# Shaping a minibinder against an HNH motif protein

A loop tryptophan, with leucines and arginines nearby, marked the binding site on the target, an HNH endonuclease signature motif containing protein from Rhodobacterales.

Target sequence: MASVHETTEWRKLRPVILQRDLWTCQMCGALLRPGRRHKAAAVIDHKRPYDLRPDLVYDPANLWAICRDCHDRECRRIEDKARGMRQWTFRGADWIASEKAKCRFVGLDGATVIPTA

Starting minibinder, 91 residues: NKKKEKRQKKRLKKRIKEQSEIIKEIIDDLEKNGDISSGEAKEFFSLVEDLEKAAKNASAADLLKILKMAVKILEILIALGPDGDDDAFDS

Predicted structure:
């Protein structure tokens, strides 16, 4: 079976999230680009990781568009911290999402509906 | 509250300008690769420049509409390229 990100369901959902987030990194505000080779390449991130909350894999409230740079640095840092604090659990997923929300870009007030938690 | 709206307008205008620059880069890439003709490229450029002109004196609400239109143009252009966004890396 294909991974979550290689399914037809995911391919339909990805443009919906990017359009909702106006192709703007929800952490740093960078303008997102298609593909994967650019540091600002769009990544659709699970606020609550799939391993901990597979029931939220397609929930738009659990998804946001971020750039590759923020994903590789900030998301990695937060999730590694969760593992060190023994928060890599079903209940700890809420803590992870809360920590990601603290990194949220503040720059399009009133122009973009930026999802919370 | 006039100060808050002025800051919002400034941010939206900057975002529209930056988005327009990315769109123009993609138009050039599509033309270079033969995905669109030179005539088509000129039409897309004109559309983006019209959005930039509309943004000069727009209200904050109209600026948001203009940004959403720019994002729609971006999505059209991505669909005209090689297999859209199939090469994406998601997490």
């Amino acid at each position: 079976m294909a991974s979550v990100h290689e399914t037809t369901e995911w391919r339909k959902l990805r443009p919906v999230i990017l359009q909702r987030d106006l192709w703007t990194c929800q952490m740093c505000g960078a303008l997102l680009r298609p593909g994967r080779r650019h540091k600002a390449a769009a990544v659709i991130d699970h606020k609550r990781p799939y391993d901990l909350r597979p029931d939220l894999v397609y929930d738009p409230a659990n998804l946001w568009a971020i750039c590759r740079d923020c994903h590789d640095r900030e998301c990695r840092r937060i999730e590694d911290k969760a593992r060190g604090m023994r928060q890599w659990t079903f209940r700890g997923a809420d803590w992870i999402a809360s920590e990601k929300a603290k990194c949220r870009f503040v720059g399009l007030d009133g122009a973009t509906v930026i999802p919370t938690a | 509250n006039k100060k808050k709206e002025k800051r919002q307008k400034k941010r939206l205008k900057k975002r529209i300008k930056e988005q327009s620059e990315i769109i123009k880069e993609i138009i050039d890439d599509l033309e270079k690769n033969g995905d669109i003709s030179s005539g088509e490229a000129k039409e897309f450029f004109s559309l983006v420049e019209d959005l930039e002109k509309a943004a000069k004196n727009a209200s904050a609400a109209d600026l948001l509409k203009i940004l959403k239109m720019a994002v729609k143009i971006l999505e059209i252009l991505i669909a005209l390229g090689p297999d859209g966004d199939d090469d994406a890396f998601d997490s």

All structures and binding outcomes here were predicted, not measured.

The binder's third helix lay against target Leu22 and Trp23, its first helix ran past target Leu108, Leu31 and Arg33, and its acidic tail reached target Trp10, Arg14 and Ile44. Each variant was built on the running best, and its changes were carried forward only where stated.

## The first helix and the acidic tail

Leu12Met + Ile22Thr altered binder Leu12, which rested on target Leu108, and Ile22, which lay against target Leu31 and Arg33. The model suggested far lower affinity. Met12 met target Asp109 instead, Thr22 kept only Leu31, and binder Arg15 exchanged backbone partners. Thinner nonpolar packing was a plausible cause, though neither change was isolated.

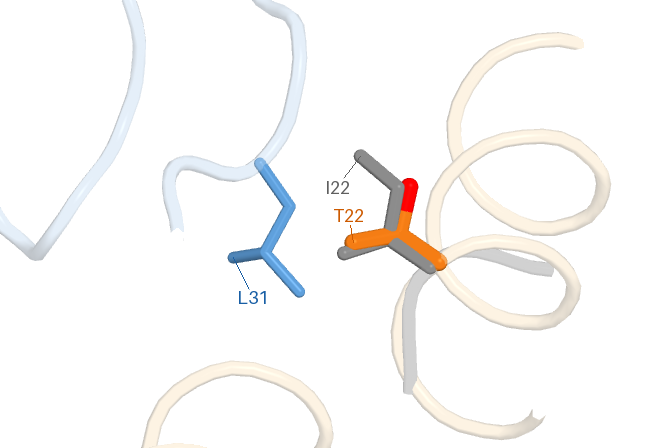
Ile22Thr beside target Leu31, with the old side chain gray, the new one orange and the target blue. Throughout, dashed lines are the polar contacts of just the one model drawn; the discussion ignores those that don't recur across predictions.

Asp87Tyr replaced a tail residue that grazed target Gly35 and Arg36. The complex was predicted to form about as readily. The tyrosine reached target His5, Glu6, Arg11 and Arg14, but the added contact brought no evident benefit.

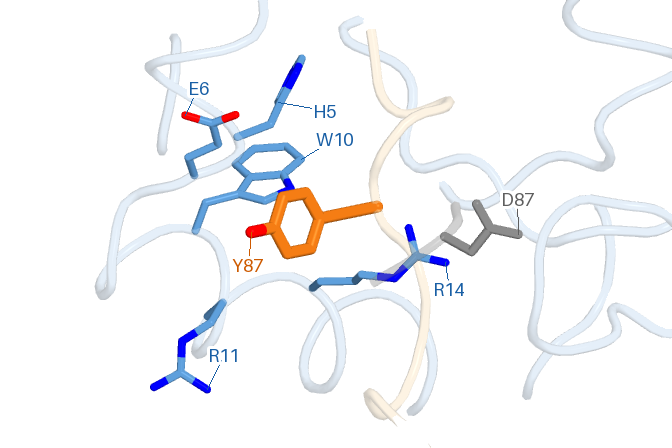
Asp87Tyr with target His5, Glu6, Trp10, Arg11 and Arg14.

Gln19Lys changed a first-helix residue in light contact with target Leu22 and Leu31. Set against the running best, this was a far weaker binder in the prediction. It could not be placed reliably, so no contacts were available to explain the drop.

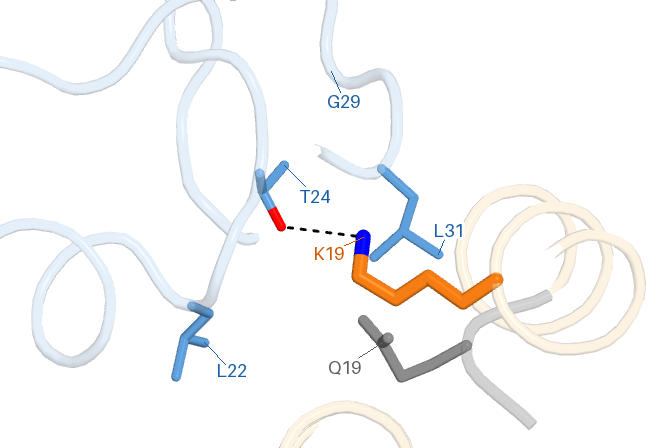
Binder Gln19Lys with target Leu22, Thr24, Gly29 and Leu31.

## The two helices around target Leu22 and Trp23

Val71Asp + Ile78Met altered the third helix, where Val71 touched target Leu22 and Ile78 touched target Trp23 and Pro34. Modelled affinity fell steeply. No dependable binding arrangement emerged. Burying a carboxylate against leucine was probably costly, though the methionine may have contributed.

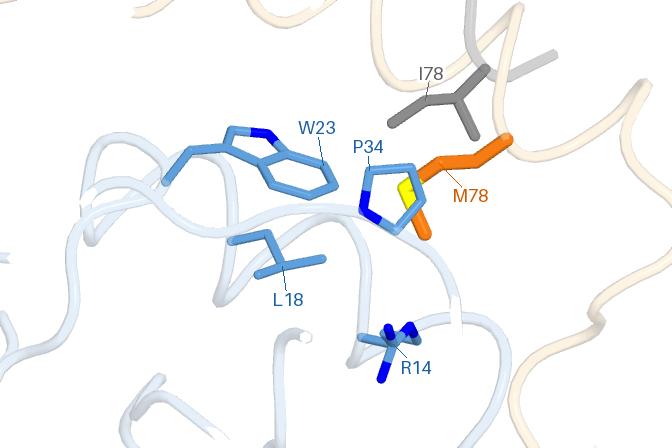
Ile78Met with target Arg14, Leu18, Trp23 and Pro34.

Gln8Asp replaced a binder glutamine hydrogen-bonded to the backbone of target Asp109. The complex was expected to form about as readily as before. Asp8 held no lasting contact, suggesting that this bond was dispensable.

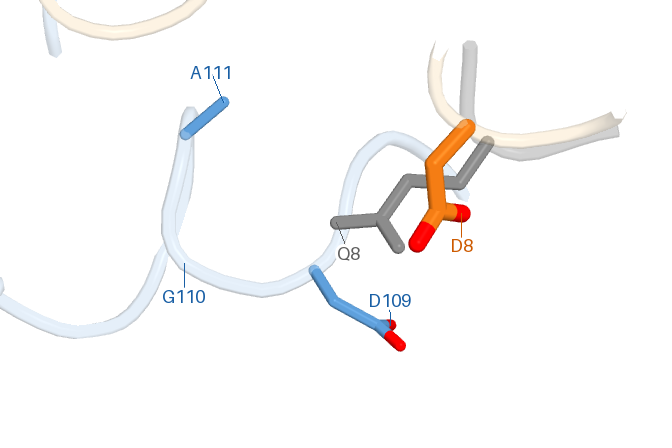
Gln8Asp with target Asp109, Gly110 and Ala111.

Arg15Ala + Phe89Met changed both helix and tail. Binder Arg15 had hydrogen-bonded to target Thr24 and the Leu22 and Trp23 backbones while touching Leu31 and Leu108; binder Phe89 had skimmed the surface around target Val43. The variant was a weaker predicted binder. Ala15 kept only Leu108, Met89 settled on Val43, and binder Asp85 lost its contacts. The missing arginine bonds seemed the likeliest cause, although the changes were not separated.

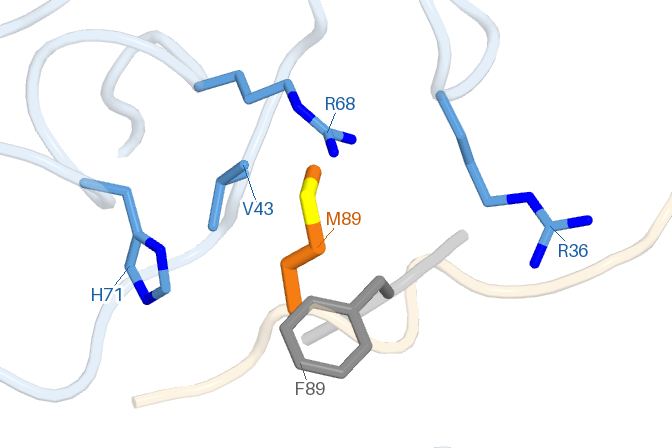
Phe89Met with target Arg36, Val43, Arg68 and His71.

Val71Tyr put an aromatic ring where the binder's valine met target Leu22. The model suggested far lower affinity and gave no reliable placement. Together with the earlier aspartate, this pointed to a spot suited to a compact, nonpolar side chain.

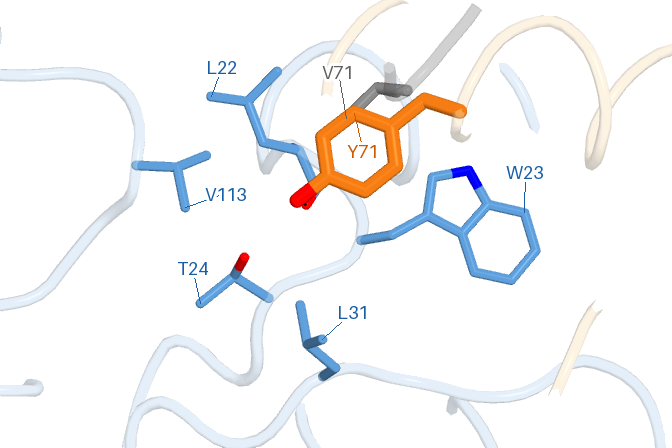
Val71Tyr with target Leu22, Trp23, Thr24, Leu31 and Val113.

## The tail beside target Gly35 and Arg36

Asp87Gln removed a binder charge at the fringe of target Gly35 and Arg36. The complex was predicted to form about as readily. Gln87 found no steady partner, and binder Asp85 lost its contacts, including a salt bridge to target Arg14, apparently at little cost.

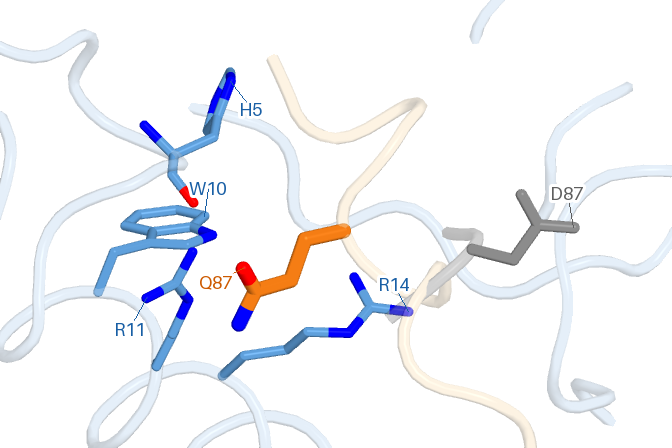
Asp87Gln with target His5, Trp10, Arg11 and Arg14.

Asp87Gly removed the same lightly engaged side chain altogether. The variant was a stronger predicted binder and became the running best. Gly87 only brushed target Arg14, but binder Asp86 gained a salt bridge to target Arg36, and binder Ala88 settled against that arginine. First-helix contacts also shifted. Since tyrosine and glutamine had removed the charge without benefit, glycine's backbone freedom probably let the tail seat better.

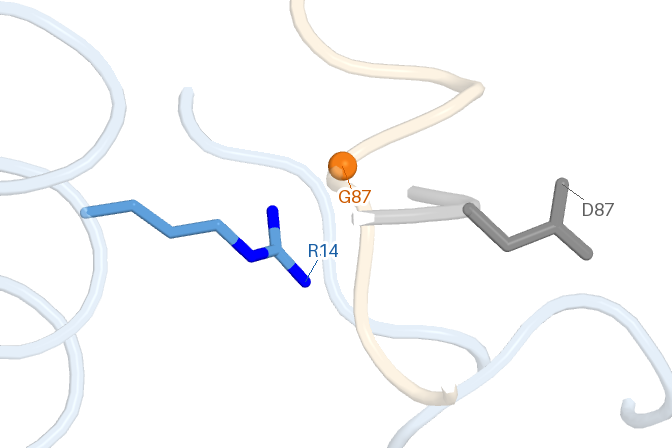
Asp87Gly with target Arg14.

Lys68Trp + Gly84Ser changed a binder lysine that grazed target Leu22 and a glycine bonded backbone to backbone with target Gly35. The complex was predicted to form less readily. Trp68 touched target Gln19 and Leu22, while Ser84 made no steady contact. The tail may have needed glycine's geometry here, but the tryptophan could also have been responsible.

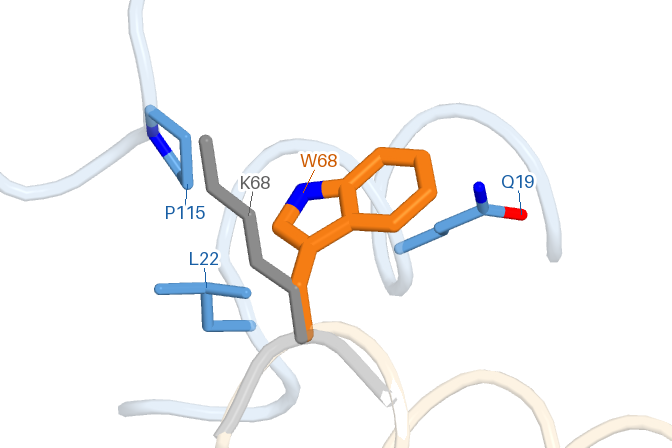
Lys68Trp with target Gln19, Leu22 and Pro115.

## The helix edges and the loop at target Leu108

Gln8Thr + Ile26Val altered binder Gln8, by then bonded to the backbone of target Leu108, and Ile26, which brushed target Pro34. The model suggested higher affinity, and both changes were carried forward. Thr8 rested on target Asp109, Val26 stayed marginal, and binder Arg11 now lay against Leu108 and bonded to its backbone. Recruiting that arginine may have explained the gain, which could not be assigned to either change alone.

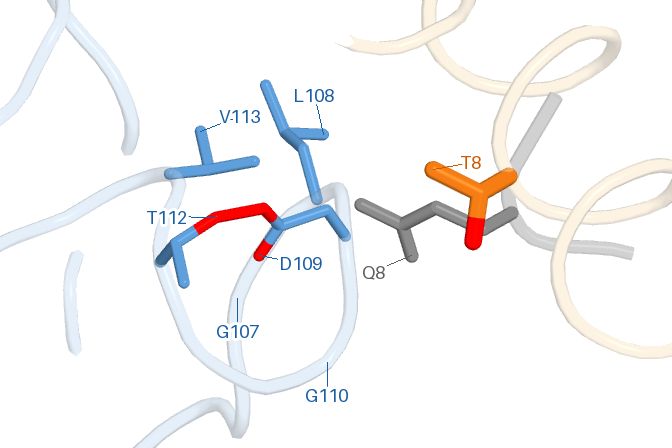
Gln8Thr with target Gly107, Leu108, Asp109 and Gly110.

Lys4Ala trimmed a binder residue with no stable target partner. The complex was expected to form about as readily. Alanine made no lasting contact either, consistent with a position outside the interface.

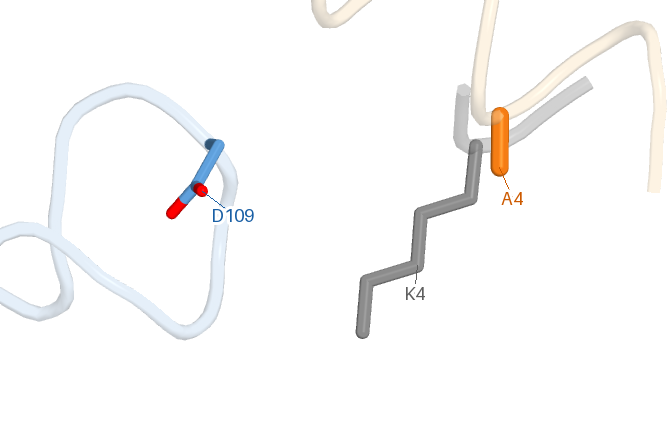
Lys4Ala with target Asp109.

Leu64Met replaced a third-helix residue that just reached target Leu22. Against the running best, it was a roughly equivalent binder in the model. Met64 touched target Asp109, a peripheral contact that seemed to add little.

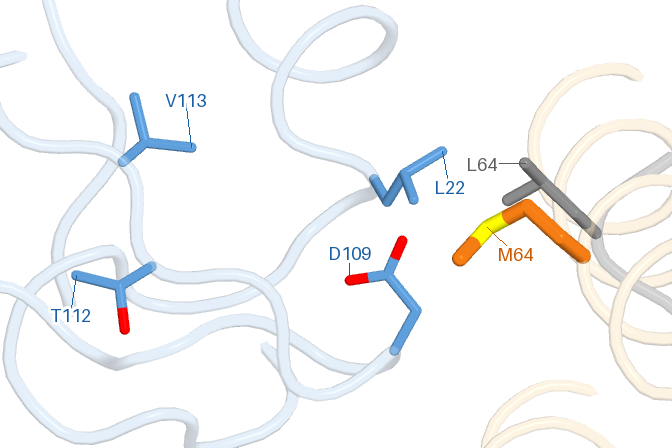
Leu64Met with target Leu22, Asp109, Thr112 and Val113.

Lys68Ile + Lys72Phe replaced binder lysines that skimmed target Leu22 and Gln19, respectively. Computed affinity was lower. Neither new side chain engaged further, while binder Arg11 lost target Leu108 and binder Val71 lost target Trp23. The added hydrophobic surface apparently found nothing to bury against and may have shifted the helices.

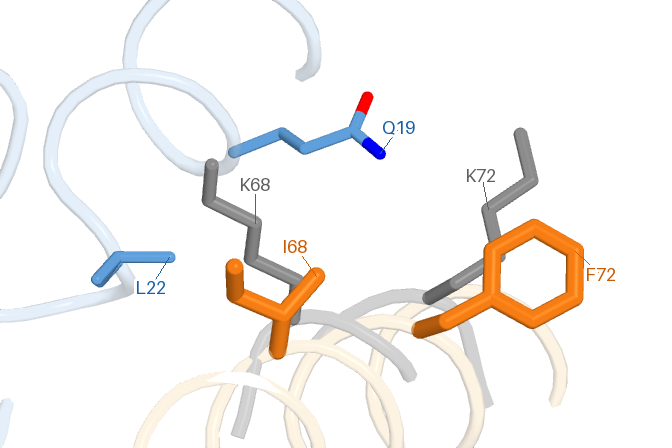
Lys68Ile + Lys72Phe with target Gln19 and Leu22.

Leu12Tyr enlarged a binder residue resting on target Leu108. The complex was predicted to form about as readily. Tyrosine kept that contact, suggesting room for a ring but no reward for it.

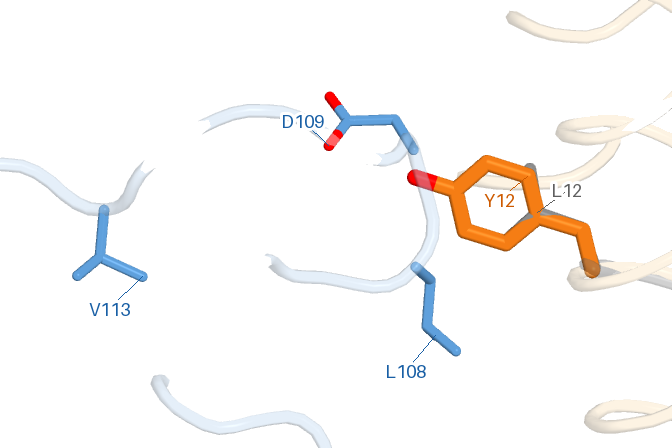
Leu12Tyr with target Leu108, Asp109 and Val113.

## Polar contacts of the tail and first helix

Arg11Met + Asp90Ser replaced the binder arginine on target Leu108 and a tail aspartate that formed a salt bridge with target Arg14 and hydrogen bonds with target His5, Trp10 and the Ile44 backbone. The variant was a far weaker predicted binder. Met11 disengaged, and Ser90 moved toward target Asp45 and His46, keeping Ile44 but leaving Trp10 and Arg14. Its new hydrogen bonds seemingly could not replace the carboxylate's network, though losing the arginine may also have mattered.

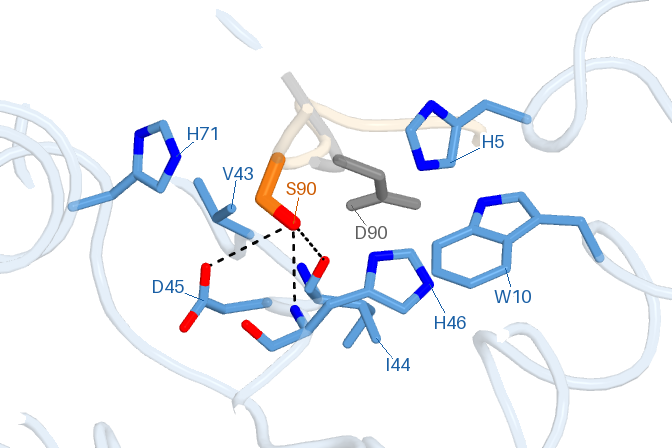
Asp90Ser with target His5, Trp10, Ile44, Asp45 and His46.

Leu64Glu + Asp85Pro changed binder Leu64, at the edge of target Leu22, and Asp85, which engaged target Arg14, Pro34 and Gly35. The model suggested far lower affinity. Glu64 had no steady partner, Pro85 leaned on target Arg36, and binder Asp86 lost its salt bridge there. Asp85's contacts had been lost harmlessly before, so proline's rigidity or the new charge at position 64 seemed a likelier cause.

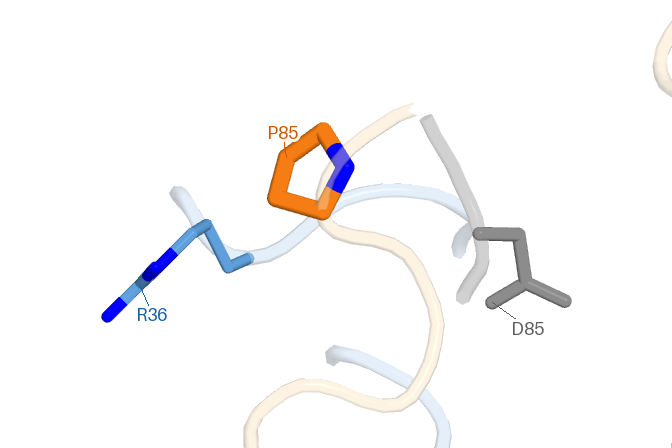
Asp85Pro with target Arg36.

Gln19Asp replaced the binder glutamine lightly touching target Leu22, Trp23 and Leu31. The complex was predicted to form far less readily. Asp19 bonded to the Leu31 backbone, but binder Val71 and Glu75 lost the target's own Gln19, and binder Arg11 lost its hydrogen bond. Given the lysine result, this largely nonpolar patch probably disfavored either charge.

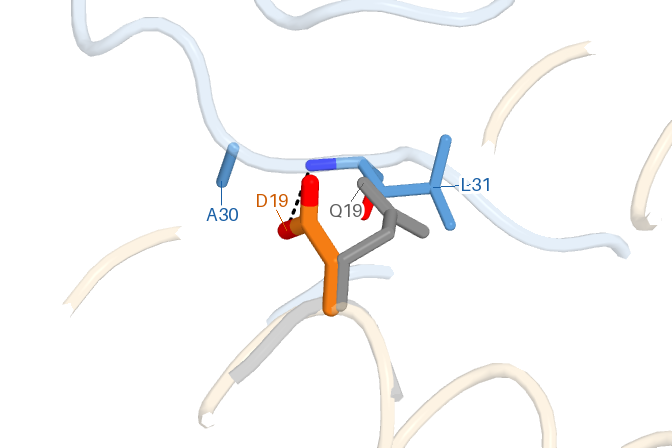
Binder Gln19Asp with target Ala30 and Leu31.

Arg15Gln shortened the binder arginine that bonded to target Thr24 and the Gly29 backbone while lying across Leu31 and Leu108. In the model, it was a weaker binder than the running best. Gln15 kept only Thr24 and Leu31, and binder Thr8 and Arg11 also lost contacts. As with alanine, arginine's reach appeared to be missed.

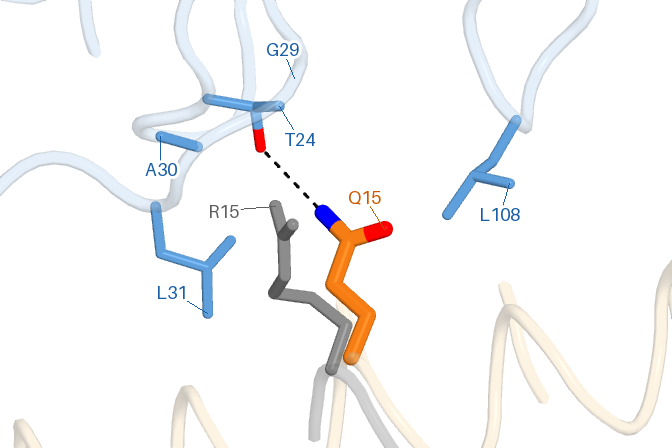
Arg15Gln with target Thr24, Gly29, Ala30, Leu31 and Leu108.

## The whole interface

The overall best design carried Gln8Thr + Ile26Val + Asp87Gly. It was predicted to bind far better than the start, with a confidently modelled interface.

Final sequence: NKKKEKRTKKRLKKRIKEQSEIIKEVIDDLEKNGDISSGEAKEFFSLVEDLEKAAKNASAADLLKILKMAVKILEILIALGPDGDDGAFDS

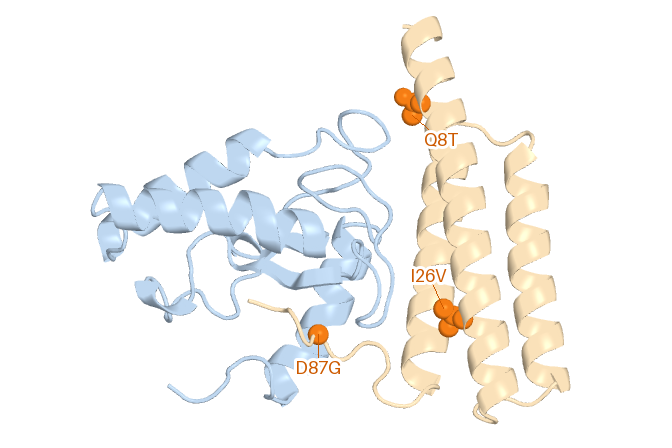
The final complex, with the target pale blue, the binder pale orange and side chains differing from the start as orange spheres.

The predictions favored a nonpolar third-helix face, with binder Leu67, a compact Val71, Leu74 and Ile78 covering target Leu22, Trp23 and Pro34. On the first helix they favored a long Arg15 and an uncharged Gln19, alongside Arg11 and either leucine or tyrosine at position 12 against target Leu108. Binder Ile22 and Glu25 met target Arg33, and Thr8 and Val26 were favored as a pair.

The preferred tail was flexible and acidic, with glycine at 87 and perhaps 84, Asp86 paired with target Arg36, and Asp90 held by target Trp10, Arg14 and Ile44. The predictions argued against charge at binder position 19, bulk or probably charge at 71, and shortening at 15. Paired changes also cautioned against threonine at 22, proline at 85, serine at 90, glutamate at 64, and hydrophobic replacements for Lys68 and Lys72.